# A nanobody meets a RidA family protein

Our target is a RidA family protein from Actinomycetes, and our binder is a nanobody, a single antibody domain with three binding loops, CDR1 to CDR3.

Here is the target: MNRFQQPEGLPPANGYSHVVSFSGTLVAVSGQIPMDANGQVVGADDPAEQIRQVFRNLGVALSAAGSDFTRIVKLTIYLTDMDDLSVFRKVRDEYLDPAAPPASSLIQVKGLVNPLFRVEIDALAVI

And here is the starting nanobody: QVQLVESGGGLVQAGGSLRLSCAASGAGSSVRRWTWFRQAPGKEREFVAAVKRSDDSATYLPSVKGRFTISRDNAKNTVYLQMSSLKPEDTAVYYCGGYVRVENPDGDIKRYWGQGTQVTVSS

A model of the two together, with the target as the first chain:
Amino acid sequence: MNRFQQPEGLPPANGYSHVVSFSGTLVAVSGQIPMDANGQVVGADDPAEQIRQVFRNLGVALSAAGSDFTRIVKLTIYLTDMDDLSVFRKVRDEYLDPAAPPASSLIQVKGLVNPLFRVEIDALAVI
Amino acid sequence: QVQLVESGGGLVQAGGSLRLSCAASGAGSSVRRWTWFRQAPGKEREFVAAVKRSDDSATYLPSVKGRFTISRDNAKNTVYLQMSSLKPEDTAVYYCGGYVRVENPDGDIKRYWGQGTQVTVSS
Repeated sequence: MNRFQQPEGLPPANGYSHVVSFSGTLVAVSGQIPMDANGQVVGADDPAEQIRQVFRNLGVALSAAGSDFTRIVKLTIYLTDMDDLSVFRKVRDEYLDPAAPPASSLIQVKGLVNPLFRVEIDALAVI
Repeated sequence: QVQLVESGGGLVQAGGSLRLSCAASGAGSSVRRWTWFRQAPGKEREFVAAVKRSDDSATYLPSVKGRFTISRDNAKNTVYLQMSSLKPEDTAVYYCGGYVRVENPDGDIKRYWGQGTQVTVSS
């Protein structure tokens, strides 16, 4: 896996790599939502707790495929409110290495399947 | 420091109406997102409604949608919850919450809670 954080000719990256090249078995992780294993919403109106729960869910999903957070190639982050951007970045840095970030797309959406969800994250990874 | 103060709670008969208010004071910062939660005795705190400062989009707990209306007055830094067709199961302490942008380079948002106001719906 090779990370090209700031290739010449691209705008400054903030907390992501512009390009990640990889080979091997691809792992696709469905969008994770702020629910625990019992199906309960975690952190209603608490974006930090919601984001932590989503990252915990990502960790479980990656582990099931023999992968982990260091093997993430790309994240796609859906936020319902861009006011959560700074707290997202702080929680992300609790789980990912800032010196070796994945590729990333972060998008504001009108809503998620449950109106209490403020965040959903999917991932591409390799084994 | 921002303070949130709820008002408008009380005792009402089933089928009646109440209007809750929550005003933010202190700090000089405008609330960017308002929420209402409620907590009935022996139950966990439950989301009721939310509205942003910047647009009309509002989110409701399904069981109150169509009966409750959240609104805000940005000039007064105040949020309202108009409750209609009240039922005994709406009996709870109602809390307002407000998100305020902190002046720092990170653009952090801080959450404040009010003290709560009691709503009691009698049959």

The site on the target spans Pro47, Asp83, Ser86 and Lys90 in helices, and Ala44, Asp45, Thr80, Asp81, Pro115, Leu116 and Arg118 in loops. Numbering runs sequentially along each chain, without an antibody scheme.

Every structure here is a computed prediction, and every outcome comes from scoring its interface, with nothing measured. We compare each candidate with the baseline, the best design so far. At first that is the starting nanobody, which has no reliably predicted position on the target.

## The binding loops

We begin with Arg32Phe/Lys52Tyr, which trades positive charges in the binder's CDR1 and CDR2 for aromatic rings. We cannot yet say what the old residues touch. The candidate ranks lower, so we keep the start. Its placement is also uncertain, leaving no contacts to explain the result.

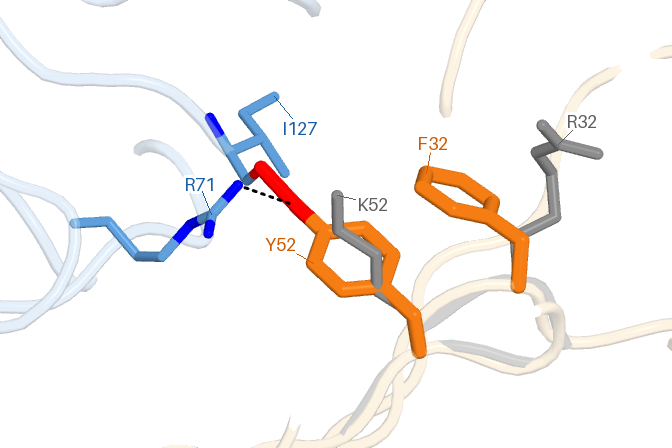
Arg32Phe/Lys52Tyr with target Arg71 and Ile127, the old binder laid onto the new pose, with old side chains gray, new ones orange and target residues blue. Here and below, any dashes link polar atoms that lie close in one sampled model; a bond that most other predictions lack is treated as absent in the text.

Next, Asp108Asn turns a CDR3 acid, whose partners are likewise unknown, into a neutral amide of similar shape. It is inferior by the score. The nanobody still has no dependable position, so the reason stays open.

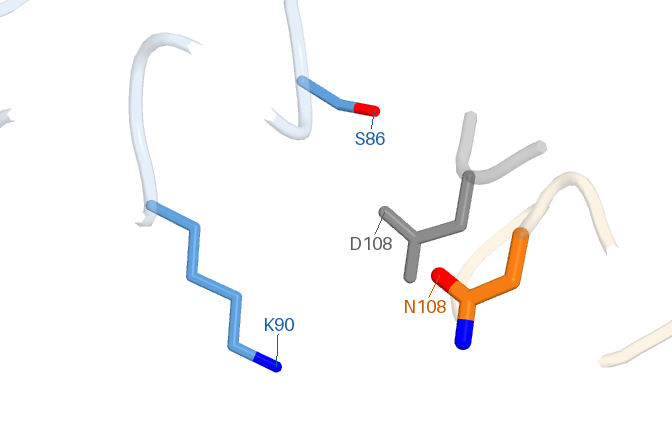
Asp108Asn with target Ser86 and Lys90.

Thr59Val replaces a hydroxyl with a methyl group in CDR2, again at a residue with no known contacts. This candidate ranks higher and becomes the baseline. We now have a credible complex, with Val59 resting against target Pro115 and Leu116. Threonine and valine are nearly the same shape, so the likely gain is chemical: a nonpolar patch offers a buried hydroxyl little in return for the water it gives up.

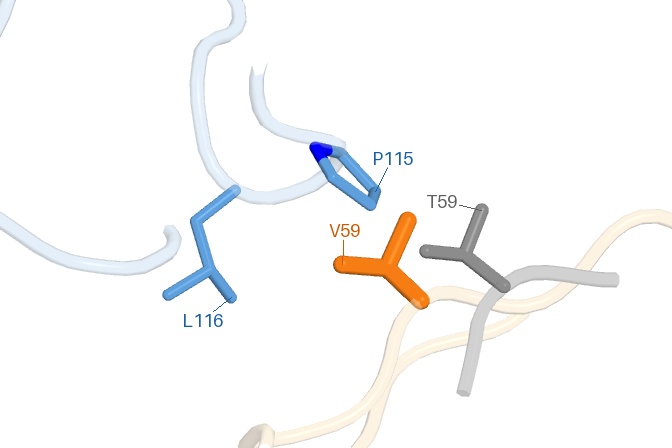
Thr59Val with target Pro115 and Leu116.

## Around target Ser86 and Asp45

Gly107Ala adds a methyl group to a CDR3 glycine that only grazes target Ser86. The result ranks far lower, and the placement becomes unreliable. Such a faint contact hardly explains that. Perhaps the loop needs a backbone bend that glycine makes more easily than other residues.

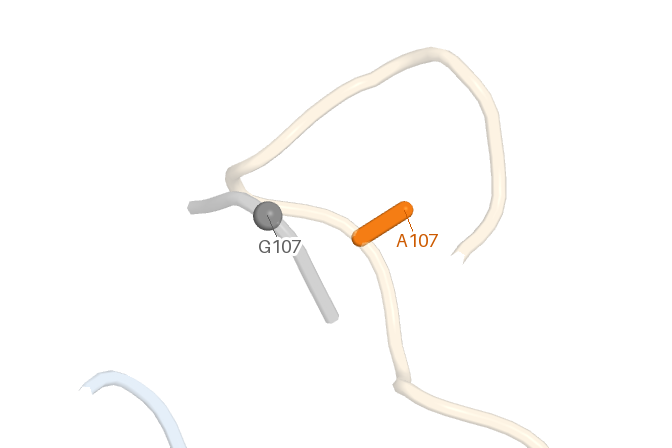
Gly107Ala laid onto the baseline pose, with no target residue near enough to draw.

Now consider Arg33Leu/Asp106Gly/Asp108Leu. Binder Arg33 forms a salt bridge with target Asp45 and lies against both it and the like-charged Arg118. In CDR3, Asp106 brushes target Ser86 and Lys90, while Asp108 hydrogen-bonds to that serine and pairs with that lysine.

By the score, this candidate is far inferior, with no trustworthy complex. Leucine can replace neither salt bridge, which is a plausible cause, but we cannot divide the blame among the edits.

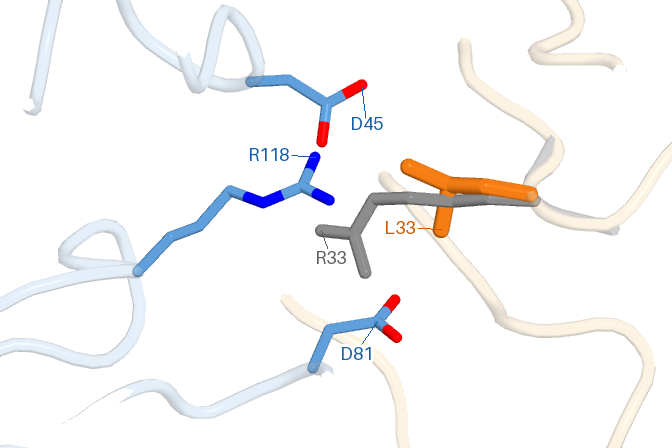
Arg33Leu laid onto the baseline pose, with target Asp45, Asp81 and Arg118.

Arg33Trp changes that arginine alone, removing both its attraction to target Asp45 and its possible repulsion from Arg118. It ranks far lower, and no clear placement emerges. The salt bridge may be worth more than the repulsion costs, or the bulky ring may simply not fit.

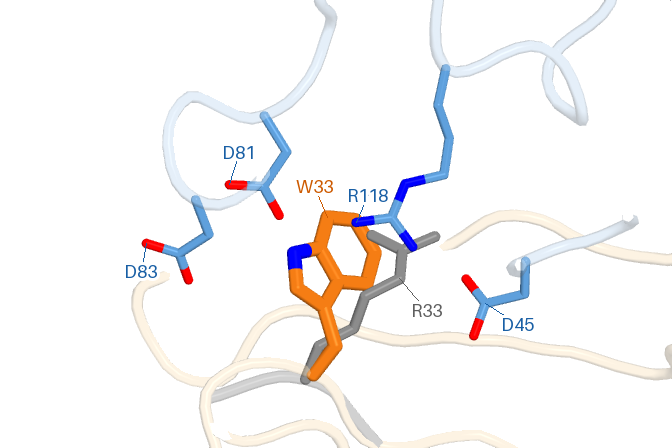
Arg33Trp laid onto the baseline pose, with target Asp45, Asp81, Asp83 and Arg118.

## The target helix from Asp83 to Lys90

Our next candidate is Trp34Tyr/Ala58Thr/Ile109Met. Binder Trp34 and Ala58 have no lasting contact with the target, while Ile109, in CDR3, leans on target Asp83. The combination is superior by the score, and all three edits go forward.

Met109 lies against the same aspartate, Tyr34 and Thr58 make no steady contact, and binder Arg33 stops pressing on target Arg118, though it stays close. Flexible methionine may fit better than branched isoleucine, or the other edits may adjust the loops from behind.

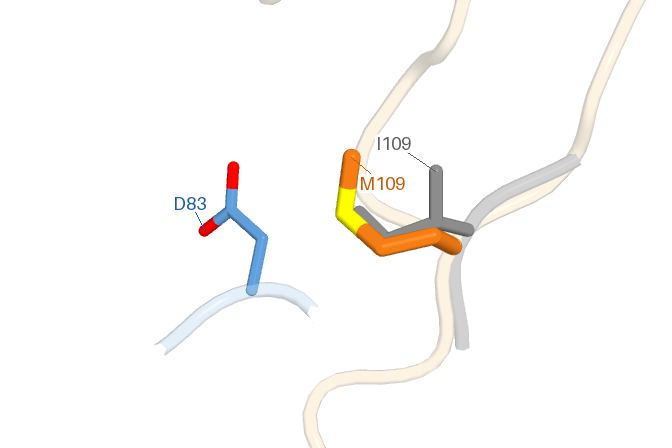
Ile109Met with target Asp83.

Asp108Gln puts a longer, neutral side chain where the binder's acid engages target Ser86 and Lys90. It ranks far lower, and the predicted arrangement becomes doubtful. An amide can form hydrogen bonds but no salt bridge. Since asparagine also lost ground, despite matching aspartate in size, the negative charge probably matters.

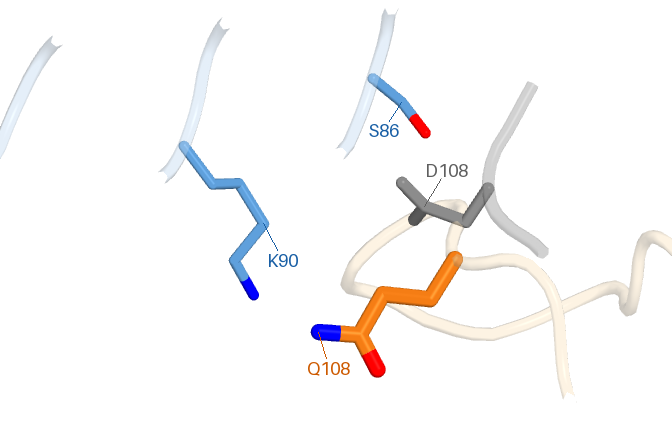
Asp108Gln with target Ser86 and Lys90.

Next door, Gly107Pro puts a rigid ring where the binder's glycine skims target Ser86. This is far inferior by the score and cannot be placed with confidence. Alanine and proline both restrict the backbone and add bulk, so either effect could disturb the turn that presents Asp108.

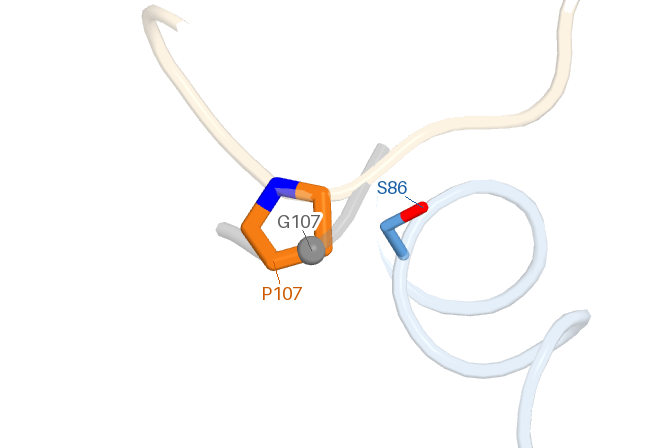
Gly107Pro with target Ser86.

With Arg33Met/Asp108Leu/Met109Arg, we redistribute charge. In the baseline, binder Arg33 bridges to target Asp45 and Asp81, Asp108 holds target Ser86 and Lys90, and Met109 rests on target Asp83. The candidate ranks far lower and has no settled position. An arginine near Asp83 sounds attractive, but anything it offers seems too little to offset the lost salt bridges.

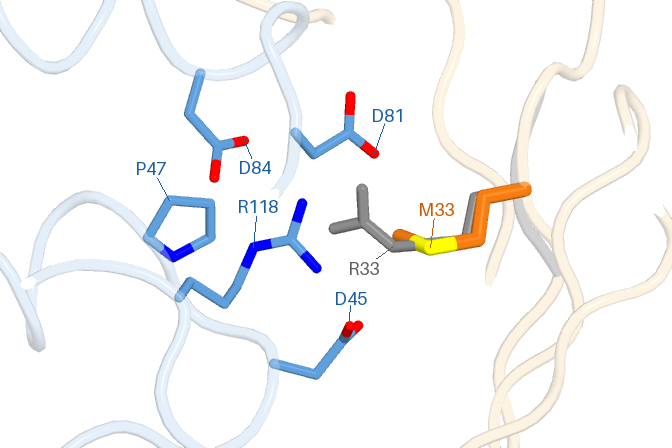
Arg33Met laid onto the baseline pose, with target Asp45, Pro47, Asp81, Asp84 and Arg118.

## Target Pro115 and the acidic surface

Take Arg32Gln/Val59Phe. Binder Arg32 lies along target Asp83 and forms a salt bridge with it, while Val59 touches target Pro115. The pair is far inferior by the score, and we lose a reliable view of the complex. Glutamine gives up the charge and phenylalanine may overfill a small space, so either could be responsible.

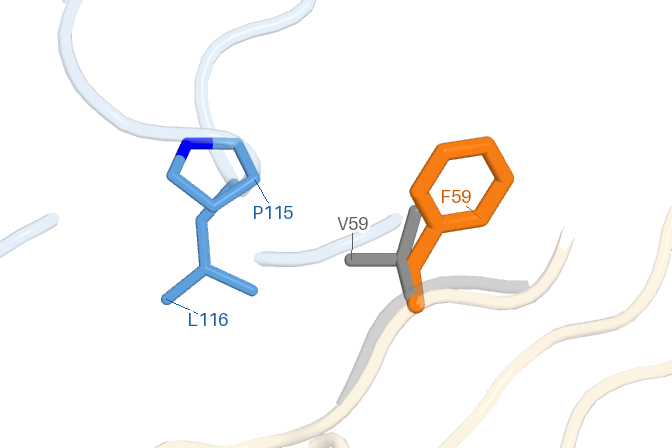
Val59Phe laid onto the baseline pose, with target Pro115 and Leu116.

Val59Leu/Arg101Ser lengthens the side chain touching target Pro115 and replaces a CDR3 arginine that also pairs with target Asp83. It ranks far lower, with an uncertain placement. Short, neutral serine cannot keep that salt bridge. Leucine may fit less well than valine too, but we have not seen it alone.

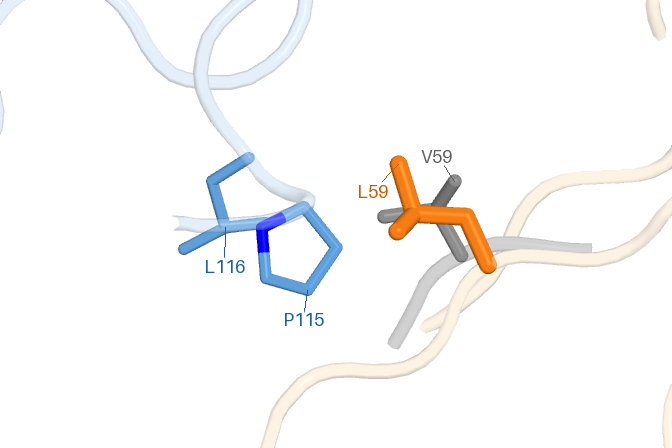
Val59Leu with target Pro115 and Leu116.

In Arg32His/Arg111Glu, the first edit again changes a partner of target Asp83. The second changes a CDR3 arginine that hydrogen-bonds to the backbone of target Asp45 and pairs with Asp46. The score makes this candidate far inferior, and no dependable complex is predicted. Histidine is mostly neutral, and glutamate would point an acid at other acids, so poorer charge matching is the likely reason.

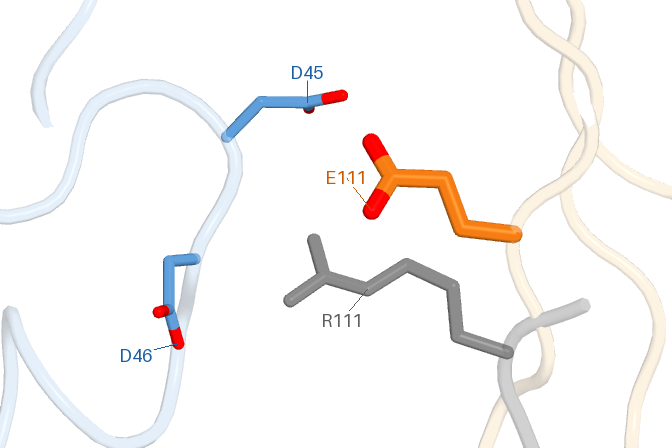
Arg111Glu with target Asp45 and Asp46.

## CDR2 and the CDR3 face toward target Asp45 and Asp83

Now we try Tyr99Phe/Met109Gln. Binder Tyr99 hydrogen-bonds to the backbone of target Asp45, and Met109 sits against target Asp83. This candidate ranks far lower, and its position is unresolved. Phenylalanine lacks the hydroxyl and glutamine makes a packing side chain polar; from this pair alone, either might be the cause.

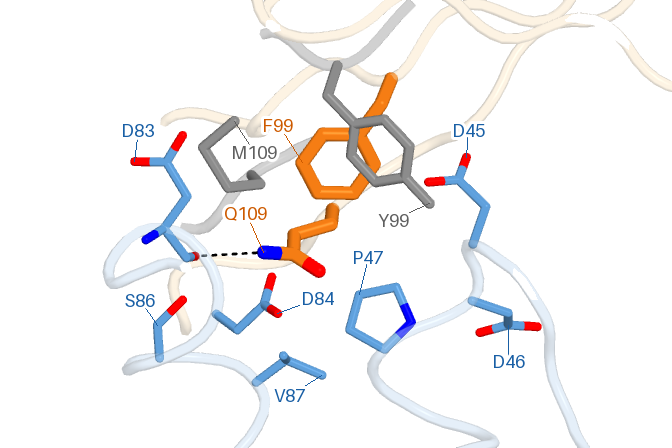
Tyr99Phe/Met109Gln with target residues including Asp45, Asp46, Asp83 and Ser86.

Ser54Asp/Tyr99Phe removes the same hydroxyl from beside target Asp45, this time along with a change to a CDR2 serine that has no steady target contact. It ranks higher, and both edits join the baseline.

Phe99 only brushes Asp45, and Asp54 finds no lasting partner, so the contacts do not explain the gain. We do learn that the tyrosine's hydrogen bond is dispensable in this setting. That shifts suspicion in the previous candidate toward Met109Gln, without proving the case.

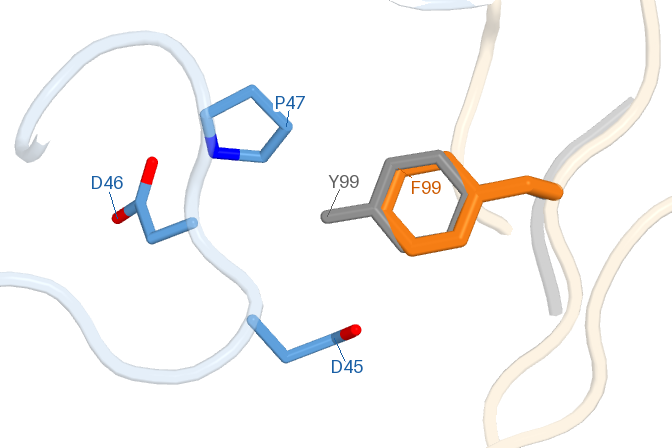
Tyr99Phe with target Asp45, Asp46 and Pro47.

Next comes Arg33Gly/Arg101Tyr/Met109Arg. Binder Arg33 pairs with target Asp45 and Asp81, while Arg101 and Met109 meet target Asp83 through charge and packing, respectively. The result is far inferior by the score, without a convincing placement. One new arginine apparently cannot stand in for those removed, which suggests that the location of a charge matters.

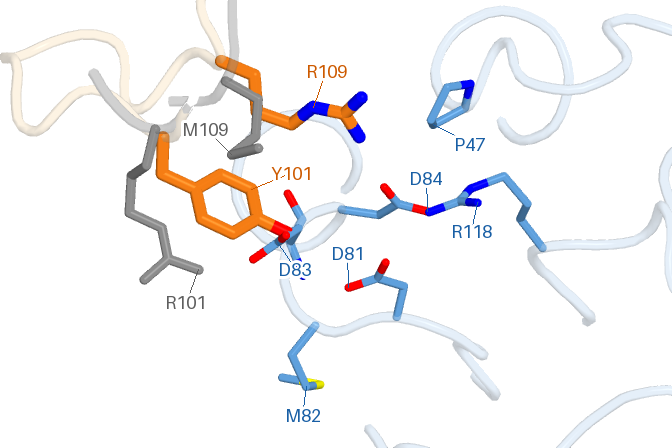
Arg101Tyr/Met109Arg laid onto the baseline pose, with target residues including Asp81, Asp83, Asp84 and Arg118.

Asp56Gly/Phe99Ile removes a CDR2 acid with no stable target contact and swaps the ring grazing target Asp45 for a smaller, branched side chain. The candidate is superior by the score, and we keep both edits.

Neither new residue touches the target steadily. Binder Arg32 loses its packing on target Asp83 but keeps the salt bridge, and Arg33 loses its bridge to target Asp81. These contacts do not account for the gain. Removing an acid might help against an acidic site, or the loops might settle more comfortably.

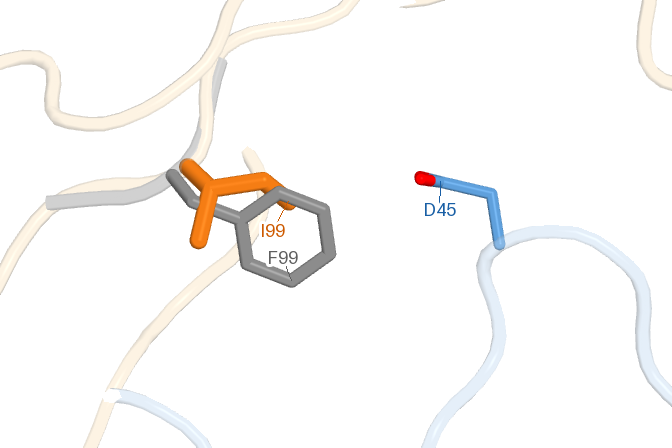
Phe99Ile with target Asp45.

## The whole interface

That last candidate is our best overall, and it ranks far higher than the start. It carries Trp34Tyr/Ser54Asp/Asp56Gly/Ala58Thr/Thr59Val/Tyr99Ile/Ile109Met, and its interface is predicted with confidence.

Here is its sequence: QVQLVESGGGLVQAGGSLRLSCAASGAGSSVRRYTWFRQAPGKEREFVAAVKRDDGSTVYLPSVKGRFTISRDNAKNTVYLQMSSLKPEDTAVYYCGGIVRVENPDGDMKRYWGQGTQVTVSS

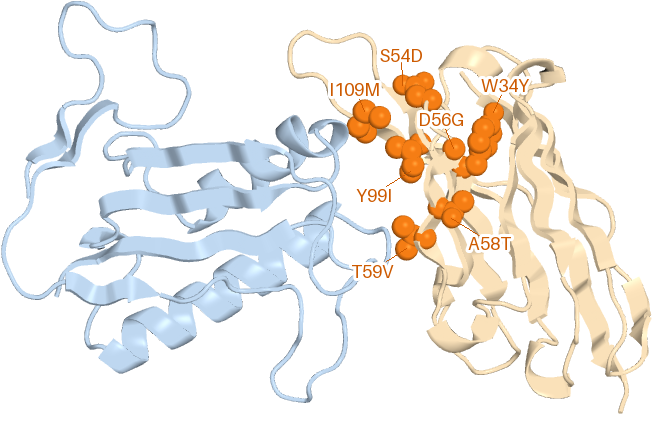
The final complex, with the target pale blue, the binder pale orange and side chains that differ from the start as orange spheres.

So what does this target want? The predictions favor positive side chains facing its acids. Binder Arg32 and Arg101 pair with target Asp83, Lys52 with target Asp81, and Arg33 and Arg111 with target Asp45. At target Ser86 and Lys90 the preference reverses, favoring aspartate at binder position 108, supported by a backbone hydrogen bond from binder Asp106 to the serine.

They also favor nonpolar packing. Binder Val59 now rests on target Leu116, alongside framework Phe47 and Pro62. Phe47 also covers target Ala44 and Asp45, framework Phe37 meets that same aspartate, and binder Met109 lies against target Asp83. Among the retained edits, only valine at 59 shows its benefit in isolation.

The predictions argue against neutralizing binder Asp108 or putting alanine or proline in place of Gly107. Every candidate that removes an interface arginine also ranks lower, though most carry other edits. Larger residues at 59 and polar or charged ones at 109 are suspect, but only from combinations. The favored binder keeps its charge pairs, its glycine and its small hydrophobic contact, and finds room for change at positions that end up without steady target contact, such as 34, 54, 56, 58 and 99.